Side-chain swaps in a nanobody designed against TnpV

Target, the TnpV protein from Bacillota: MNNPNSPNLTYREIDGLLYPNLNISNKAKVDQQPLGRYGRMAMSYLRDNHPQRFQILLMQGILMETLHNAEQEALERMEQMTEQLLRLRPMPKTDDTLERTRHLNQIKSTAEELVLNDIVLKPR

Starting binder, a nanobody (VHH) of 118 residues: EVQLVESGGGLVQPGGSLTLSCAASGSVSNILRMAWYRQAPGKKRELVAGINILGDPKYADSVKGRFTISRDNAKNSVYLQMNSLRAEDTAVYYCAVRPEVDSDYYHWGQGTLVTVSS

The two are predicted to dock like this:
């Protein structure tokens, strides 16, 4: 597990697996932050569907940066696409709180489908 | 039930242009995703271009810069402008739509043949 020739070897967890911190990343601070949901989904997609690419990014030290960038993009695009979808499908003009909530939930669900399939679950 | 009608295929010389059209009708109001796929003899069906309900396009690398996808949400129609056609673009082109977020599958058209030959 530990490299005896490394004085301060630490580990990070990626999808339930522990990896040593090797200081070969382009941004070590980014590598230390945990992934959120979209980042973990992007990691699982890449590992499961592009395992050679996953391994290359890991060995080049840019895997976690790539996944954090994907997560940040997904979060920003969720907000943007929600606004765009609301312009396309405006909130109903009603006092019925349940109807307005249903509409917003449909908008958010649509935005998430777009973000997952167009940003998160794609080869990197 | 969704029905798809493709049109615009045909024979064209290399360097020429064609516009493919596909209209969706039936039990659909707002279609989440529309796409064109193609299948050449002996090859697997491949994505050519897709476009989501917001108008964001995606292209296969082999067609970027030559093909343009667009959609008309009011008509539930998708178009593929194909320019600078090459012999390798010869294929049956299929329209595909995904009507809703909760739909598990694409609906497919019957296909339209595009032949690029001297």
């Amino acid at each position: 597990m530990n490299n005896p020739n490394s004085p301060n070897l630490t580990y990070r967890e990626i999808d339930g697996l522990l990896y040593p911190n090797l200081n070969i990343s382009n941004k070590a601070k980014v590598d230390q932050q945990p992934l959120g949901r979209y980042g973990r989904m992007a990691m699982s997609y890449l590992r499961d569907n592009h395992p050679q690419r996953f391994q290359i990014l890991l060995m080049q030290g840019i895997l976690m940066e790539t996944l954090h960038n994907a997560e940040q993009e997904a979060l920003e695009r969720m907000e943007q696409m929600t606004e765009q979808l609301l312009r396309l499908r405006p909130m109903p003009k009603t006092d019925d709180t349940l109807e307005r909530t249903r509409h917003l939930n449909q908008i958010k669900s649509t935005a998430e489908e777009l973000v997952l399939n167009d940003i998160v679950l794609k080869p990197r | 039930e969704v029905q798809l009608v493709e049109s615009g295929g045909g024979l064209v010389q290399p360097g020429g242009s064609l516009t493919l059209s596909c209209a969706a009708s039936g039990s659909v109001s707002n279609i989440l995703r529309m796409a064109w796929y193609r299948q050449a003899p002996g090859k697997k069906r491949e994505l050519v271009a897709g476009i989501n309900i917001l108008g964001d396009p995606k292209y296969a690398d082999s067609v970027k810069g030559r093909f343009t996808i667009s959609r008309d949400n009011a008509k539930n129609s998708v178009y593929l402008q194909m320019n600078s056609l090459r012999a390798e673009d010869t294929a049956v082109y299929y329209c595909a739509v995904r009507p809703e977020v909760d739909s598990d599958y694409y609906h497919w058209g019957q296909g339209t043949l595009v032949t690029v030959s001297s």

The site was a mostly helical surface of TnpV, where hydrophobic Met81, Leu85, Leu88 and Leu114 lay beside acidic Glu113 and Asp118. From the binder's CDR2 loop, Asn52, Ile53 and Leu54 covered the hydrophobic part, while binder Arg33, Lys58 and Arg98 formed salt bridges with the acidic part. Numbering is sequential along each chain and follows no antibody scheme.

Each round changed the parent sequence, meaning the best design up to that point. All structures and binding effects described here were computed, not measured in a laboratory.

Round 1 made the swap p.Arg33Asn in CDR1, and predicted affinity fell sharply. The arginine had formed salt bridges with target Glu113 and Asp118, whereas the variant could not be placed reliably on the target. Asparagine is much shorter, and probably could not reach far enough to replace those interactions.

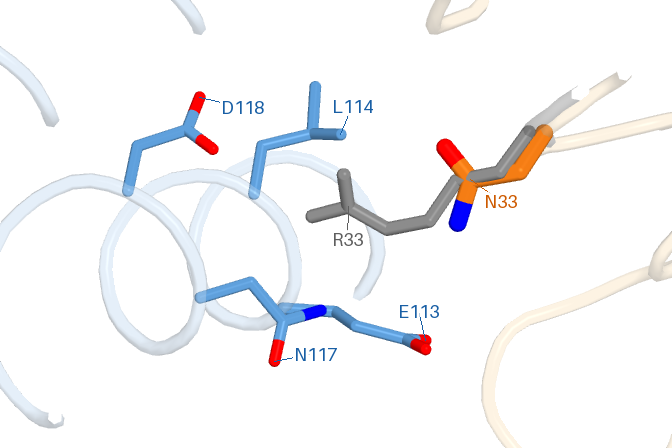
The swap p.Arg33Asn, with the old side chain in gray, the new one in orange, and target Glu113, Leu114, Asn117 and Asp118 in blue. Throughout, dashed lines are the polar contacts of just the one model drawn; the text goes by what most predictions agree on, which may be fewer bonds.

Round 2 tried p.Leu32Phe/p.Arg98Asn, which was predicted to impair binding severely. Binder Leu32 in CDR1 and Arg98 in CDR3 had both rested against target Glu113, the arginine also pairing with its charge. The variant had no dependable binding position, and the effects of added bulk and lost charge could not be separated.

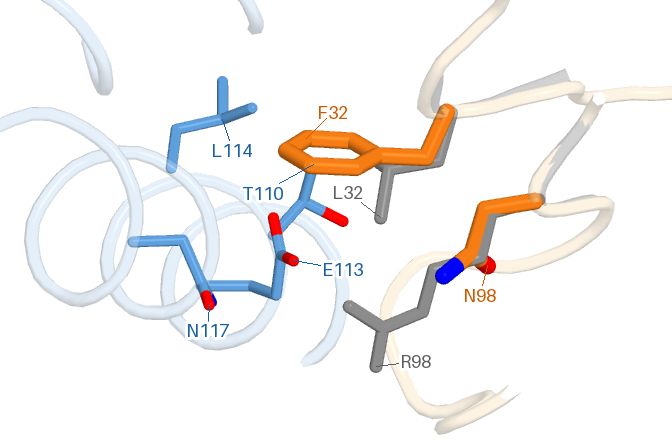
The p.Leu32Phe/p.Arg98Asn variant laid onto the parent's pose, with target Thr110, Glu113, Leu114 and Asn117.

With p.Ile53Trp in round 3, the modelled interface deteriorated badly. This CDR2 isoleucine had made a hydrophobic contact with target Leu88. Tryptophan is also hydrophobic, but its rigid double ring may have been too large for the space, although the variant's placement was too uncertain to confirm that.

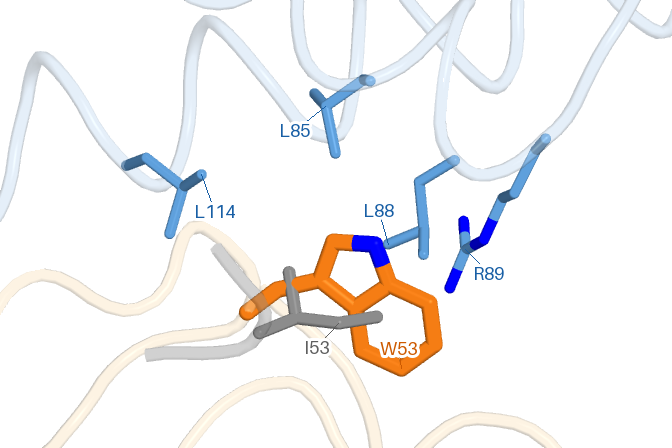
The p.Ile53Trp variant laid onto the parent's pose, with target Leu85, Leu88, Arg89 and Leu114.

Round 4 combined p.Lys58Glu/p.Arg98Asn, and predicted affinity dropped steeply. Binder Lys58 had been paired with target Asp118, and binder Arg98 with target Glu113. No credible complex emerged for the variant. Trading positive side chains for a negative and a neutral one plausibly suited this acidic patch poorly, but neither swap could be blamed individually.

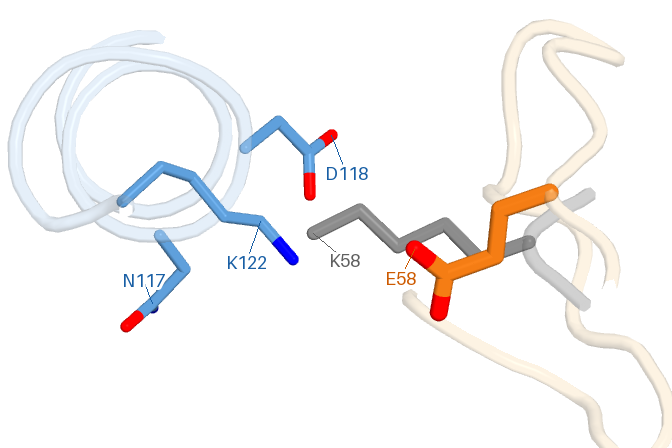
The swap p.Lys58Glu, with target Asn117, Asp118 and Lys122.

Round 5 introduced p.Val28Thr/p.Arg33Tyr, both in CDR1, and the modelled interface improved. Binder position 28 made no lasting target contact with either side chain. At position 33, the salt bridges to target Glu113 and Asp118 gave way to a tyrosine that lay against Leu114, Asn117 and Asp118 and hydrogen-bonded to Asp118. A ring tipped with a hydroxyl can serve both a hydrophobic residue and an acidic neighbour.

Contacts also shifted in CDR3. Binder Glu100 gained a salt bridge to Arg89, in a target loop, and a hydrogen bond to target Thr110, while binder Val101 lost its packing against Thr110 and Glu113. The tyrosine seemed the likelier cause of the improvement, though this round did not isolate it. Both swaps entered the parent sequence.

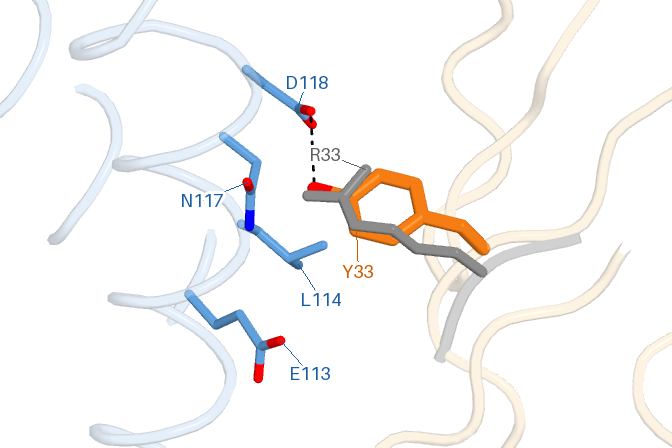
The swap p.Arg33Tyr, with target Glu113, Leu114, Asn117 and Asp118.

Round 6 applied p.Leu32Phe/p.Arg98Asn to the new parent sequence, and predicted affinity again fell a long way. Binder Leu32 had by now been touching target Leu114 as well as Glu113, and binder Arg98 had kept its salt bridge to Glu113. The variant's position on the target was unresolved, so the new background had not made this pair tolerable.

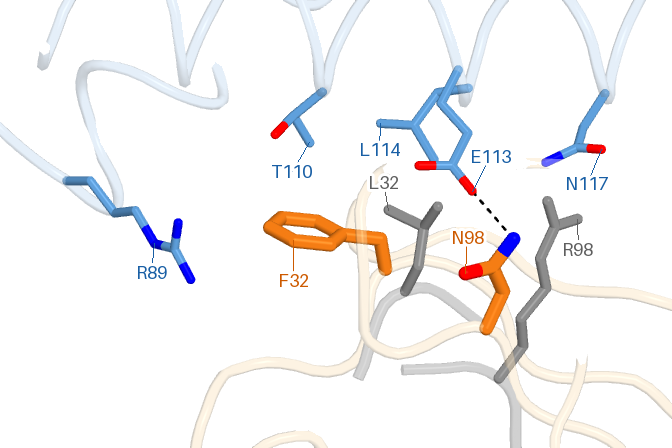
The swaps p.Leu32Phe/p.Arg98Asn, with target Arg89, Thr110, Glu113, Leu114 and Asn117.

In round 7, p.Ile53Leu left predicted affinity essentially unchanged. The isoleucine had only grazed target Leu85, Leu88 and Leu114, and the leucine made similarly faint contact with Leu85, Leu88, Arg89 and Thr110. This loosely packed position apparently accepted a different shape at the same size and hydrophobicity. The parent sequence kept Ile53.

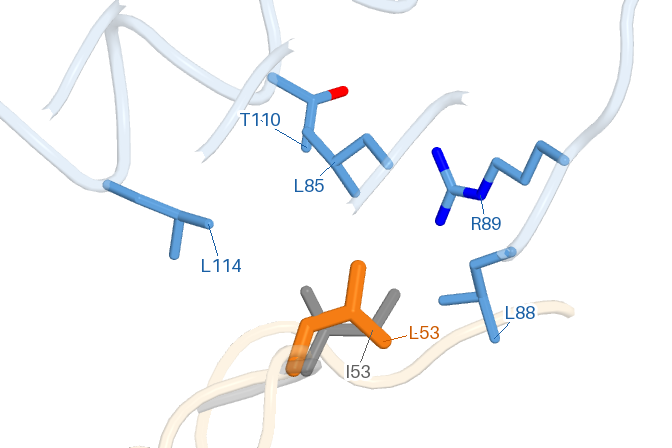
The swap p.Ile53Leu, with target Leu85, Leu88, Arg89, Thr110 and Leu114.

The swap in round 8, p.Leu54Thr, was predicted to impair binding greatly. Binder Leu54 had nestled among target Met81, Gln84, Leu85 and Leu114, and with threonine there no trustworthy arrangement was found. A shorter, more polar side chain probably left this largely hydrophobic surface poorly covered.

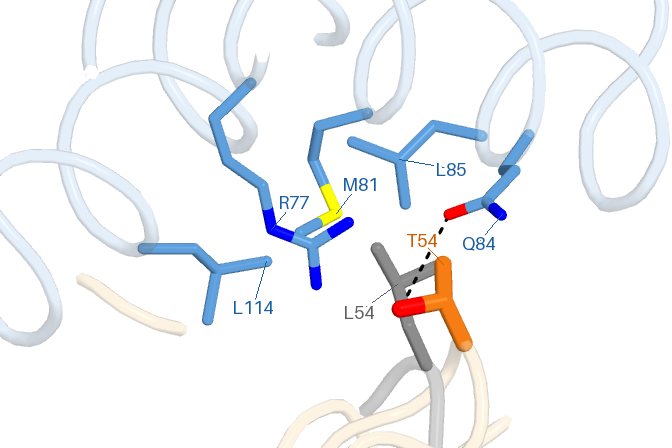
The swap p.Leu54Thr, with target Arg77, Met81, Gln84, Leu85 and Leu114.

Round 9 tested p.Asn52His in CDR2, and the modelled interface deteriorated markedly. Like the asparagine, the histidine lay against target Leu114 and hydrogen-bonded to Asp118. However, binder Tyr33 lost its packing and hydrogen bond with Asp118, and binder Asp56 now sat close to that same negative charge. The larger ring seemed to keep its own contacts at the expense of its neighbours.

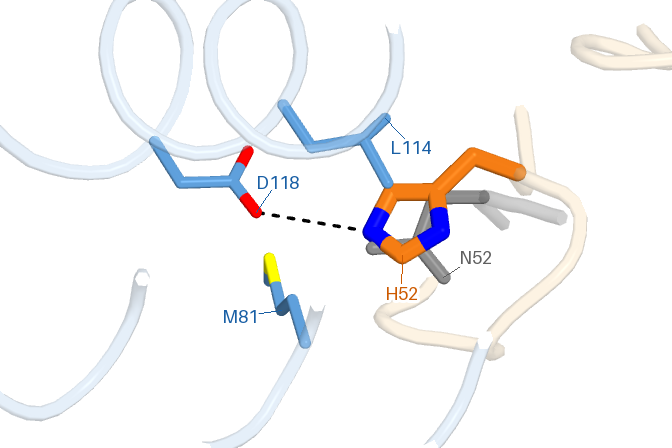
The swap p.Asn52His, with target Met81, Leu114 and Asp118.

After p.Leu54Trp in round 10, predicted affinity fell heavily. The leucine's fit against target Met81, Gln84, Leu85 and Leu114 was replaced by no well-defined binding mode. Together with the threonine result, this suggested that the spot called for a hydrophobic side chain of moderate size.

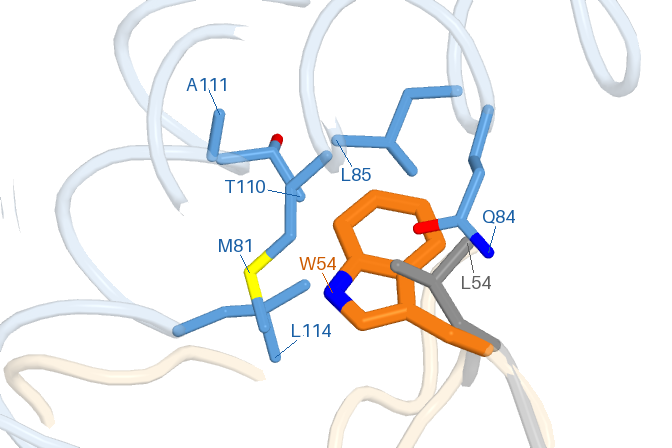
The p.Leu54Trp variant laid onto the parent's pose, with target residues including Met81, Gln84, Leu85 and Leu114.

Round 11 made the single swap p.Leu32Phe, which was predicted to impair binding severely. The leucine had sat against target Glu113 and Leu114, where a broad, flat ring may not have fitted, and the variant could not be positioned with any certainty. Since this swap sufficed for a large loss, rounds 2 and 6 said little about binder Arg98 itself.

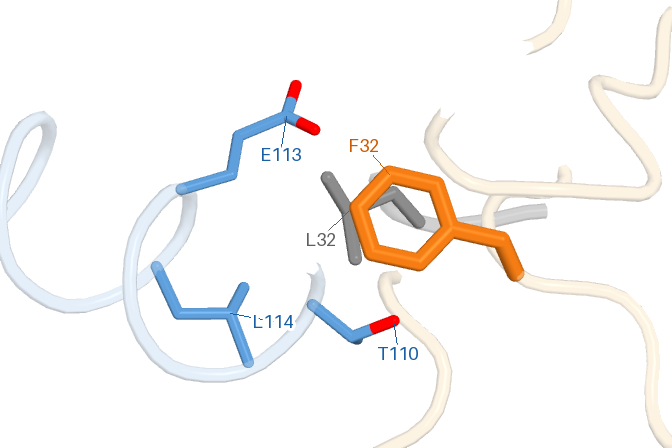
The swap p.Leu32Phe, with target Thr110, Glu113 and Leu114.

Round 12 brought p.Tyr33Met/p.Lys58Tyr, and the modelled interface deteriorated drastically, leaving no reliable contacts to inspect. Binder Tyr33 had covered target Leu114, Asn117 and Asp118, with a hydrogen bond to Asp118 that a methionine side chain cannot donate. Binder Lys58 had merely brushed target Asn117. Losing Tyr33 was a plausible cause, but the new ring at position 58 could also have contributed.

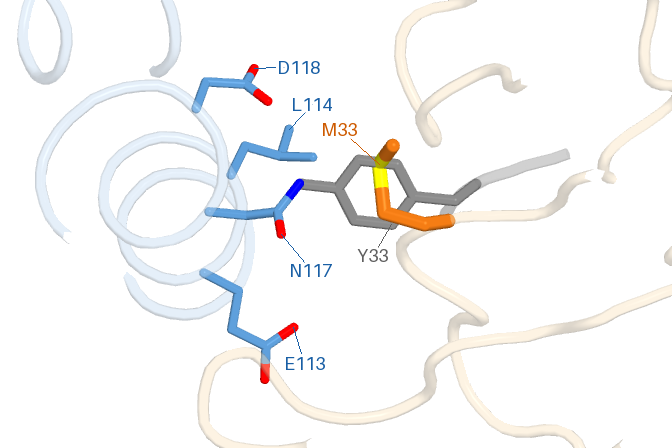
The swap p.Tyr33Met, with target Glu113, Leu114, Asn117 and Asp118.

In round 13, p.Asn52Asp/p.Arg98His produced a large fall in predicted affinity, and the variant found no convincing position. Binder Asn52 had touched target Leu114 and hydrogen-bonded to Asp118, which an aspartate would be expected to repel. Histidine, mostly uncharged at neutral pH, would be a poor substitute in the salt bridge from binder Arg98 to target Glu113. Either swap, or both, could have been responsible.

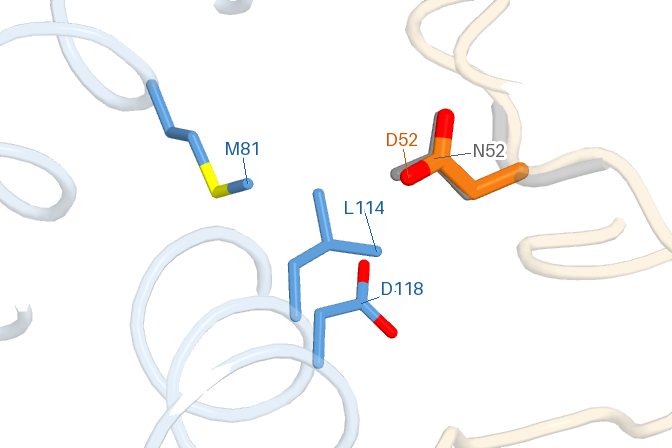
The swap p.Asn52Asp in the variant laid onto the parent's pose, with target Met81, Leu114 and Asp118.

Round 14 tested p.Pro99His in CDR3, and predicted affinity rose. The proline had made no persistent target contact, and the histidine only skimmed target Glu113, but the backbone of binder Val101 gained a hydrogen bond to Glu113. Proline restricts backbone geometry, so removing it may have let the loop settle into a more favourable shape. His99 joined the parent sequence.

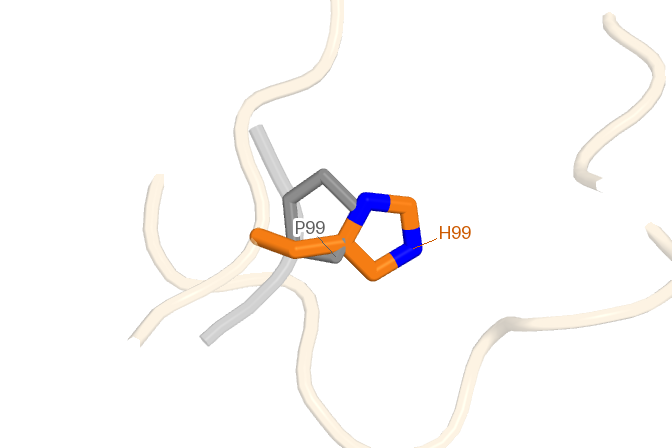
The swap p.Pro99His, with no target residue near enough to be drawn.

Round 15 tried p.Tyr33Arg, a return to the starting residue, and predicted affinity fell sharply. The tyrosine had lain against target Leu114 and Asp118 and hydrogen-bonded to the latter. With binder Thr28 still present, this round isolated the value of Tyr33, suggesting that its ring and hydroxyl suited the spot better than a positive charge. The contacts did not explain why arginine, which had formed salt bridges at the start, now yielded no settled complex.

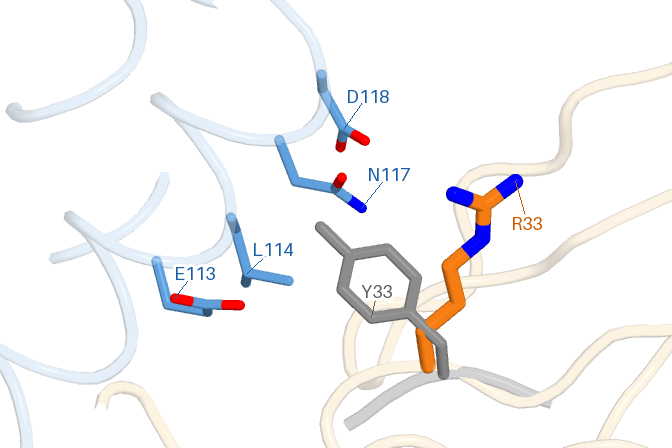
The swap p.Tyr33Arg, with target Glu113, Leu114, Asn117 and Asp118.

With p.Val101Gly in round 16, the modelled interface improved. Valine and glycine at this CDR3 position both hydrogen-bonded to target Glu113 through the backbone, so that contact did not account for the gain. Glycine may have eased the loop's geometry by shedding a branched side chain that no longer rested on the target. The swap was carried forward.

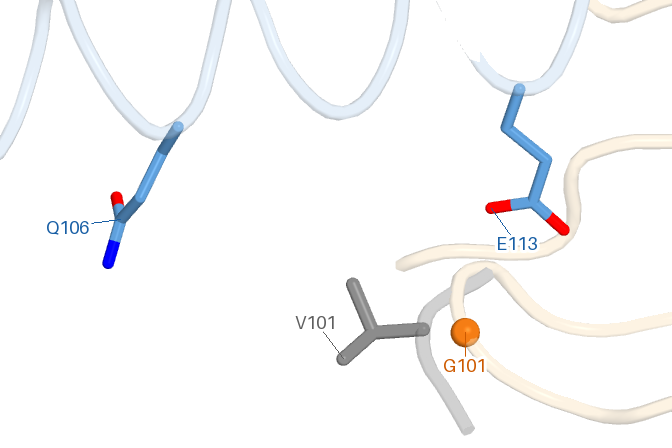
The swap p.Val101Gly, with target Gln106 and Glu113.

The best design overall carried p.Val28Thr/p.Arg33Tyr/p.Pro99His/p.Val101Gly. It was predicted to bind far better than the starting nanobody, and its interface was modelled with confidence.

Final sequence: EVQLVESGGGLVQPGGSLTLSCAASGSTSNILYMAWYRQAPGKKRELVAGINILGDPKYADSVKGRFTISRDNAKNSVYLQMNSLRAEDTAVYYCAVRHEGDSDYYHWGQGTLVTVSS

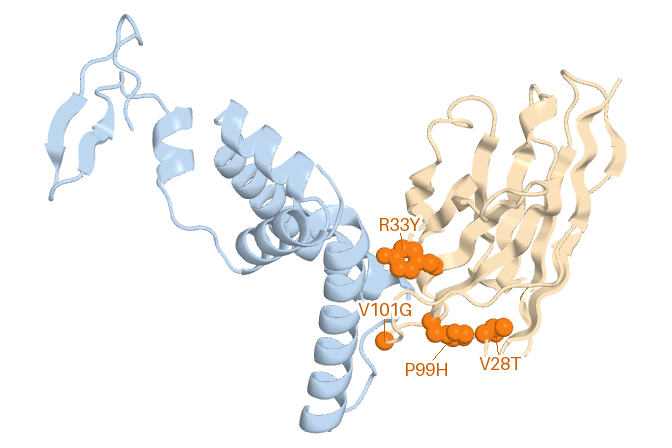
The whole final complex, with the target in pale blue, the binder in pale orange, and side chains that differ from the start as orange spheres.

Against this TnpV site, the predictions favored close packing around target Leu114, with uncharged hydrogen-bonding partners for Glu113 and Asp118. In the binder, that meant leucine at 32 against Glu113 and Leu114, and tyrosine at 33 and asparagine at 52, each touching Leu114 and bonding to Asp118. Leucine at binder position 54 suited the patch around target Met81 and Leu85, while position 53 accepted either isoleucine or leucine.

In CDR3, the predictions favored histidine over proline at 99 and glycine over valine at 101, with the backbone bonding to target Glu113. The final salt bridges came from acidic binder residues: Asp56 paired with target Arg77, and Glu100 paired with target Arg89 while also bonding to Thr110. Binder positions 28, 58 and 98 were never changed alone and were not among the final contacts, so their preferences remained open.

The changes to avoid, according to the predictions, were bulky rings at binder positions 32, 52, 53 and 54, a small polar residue at 54, and giving up the tyrosine at 33, even for an arginine whose charge complemented the acidic patch.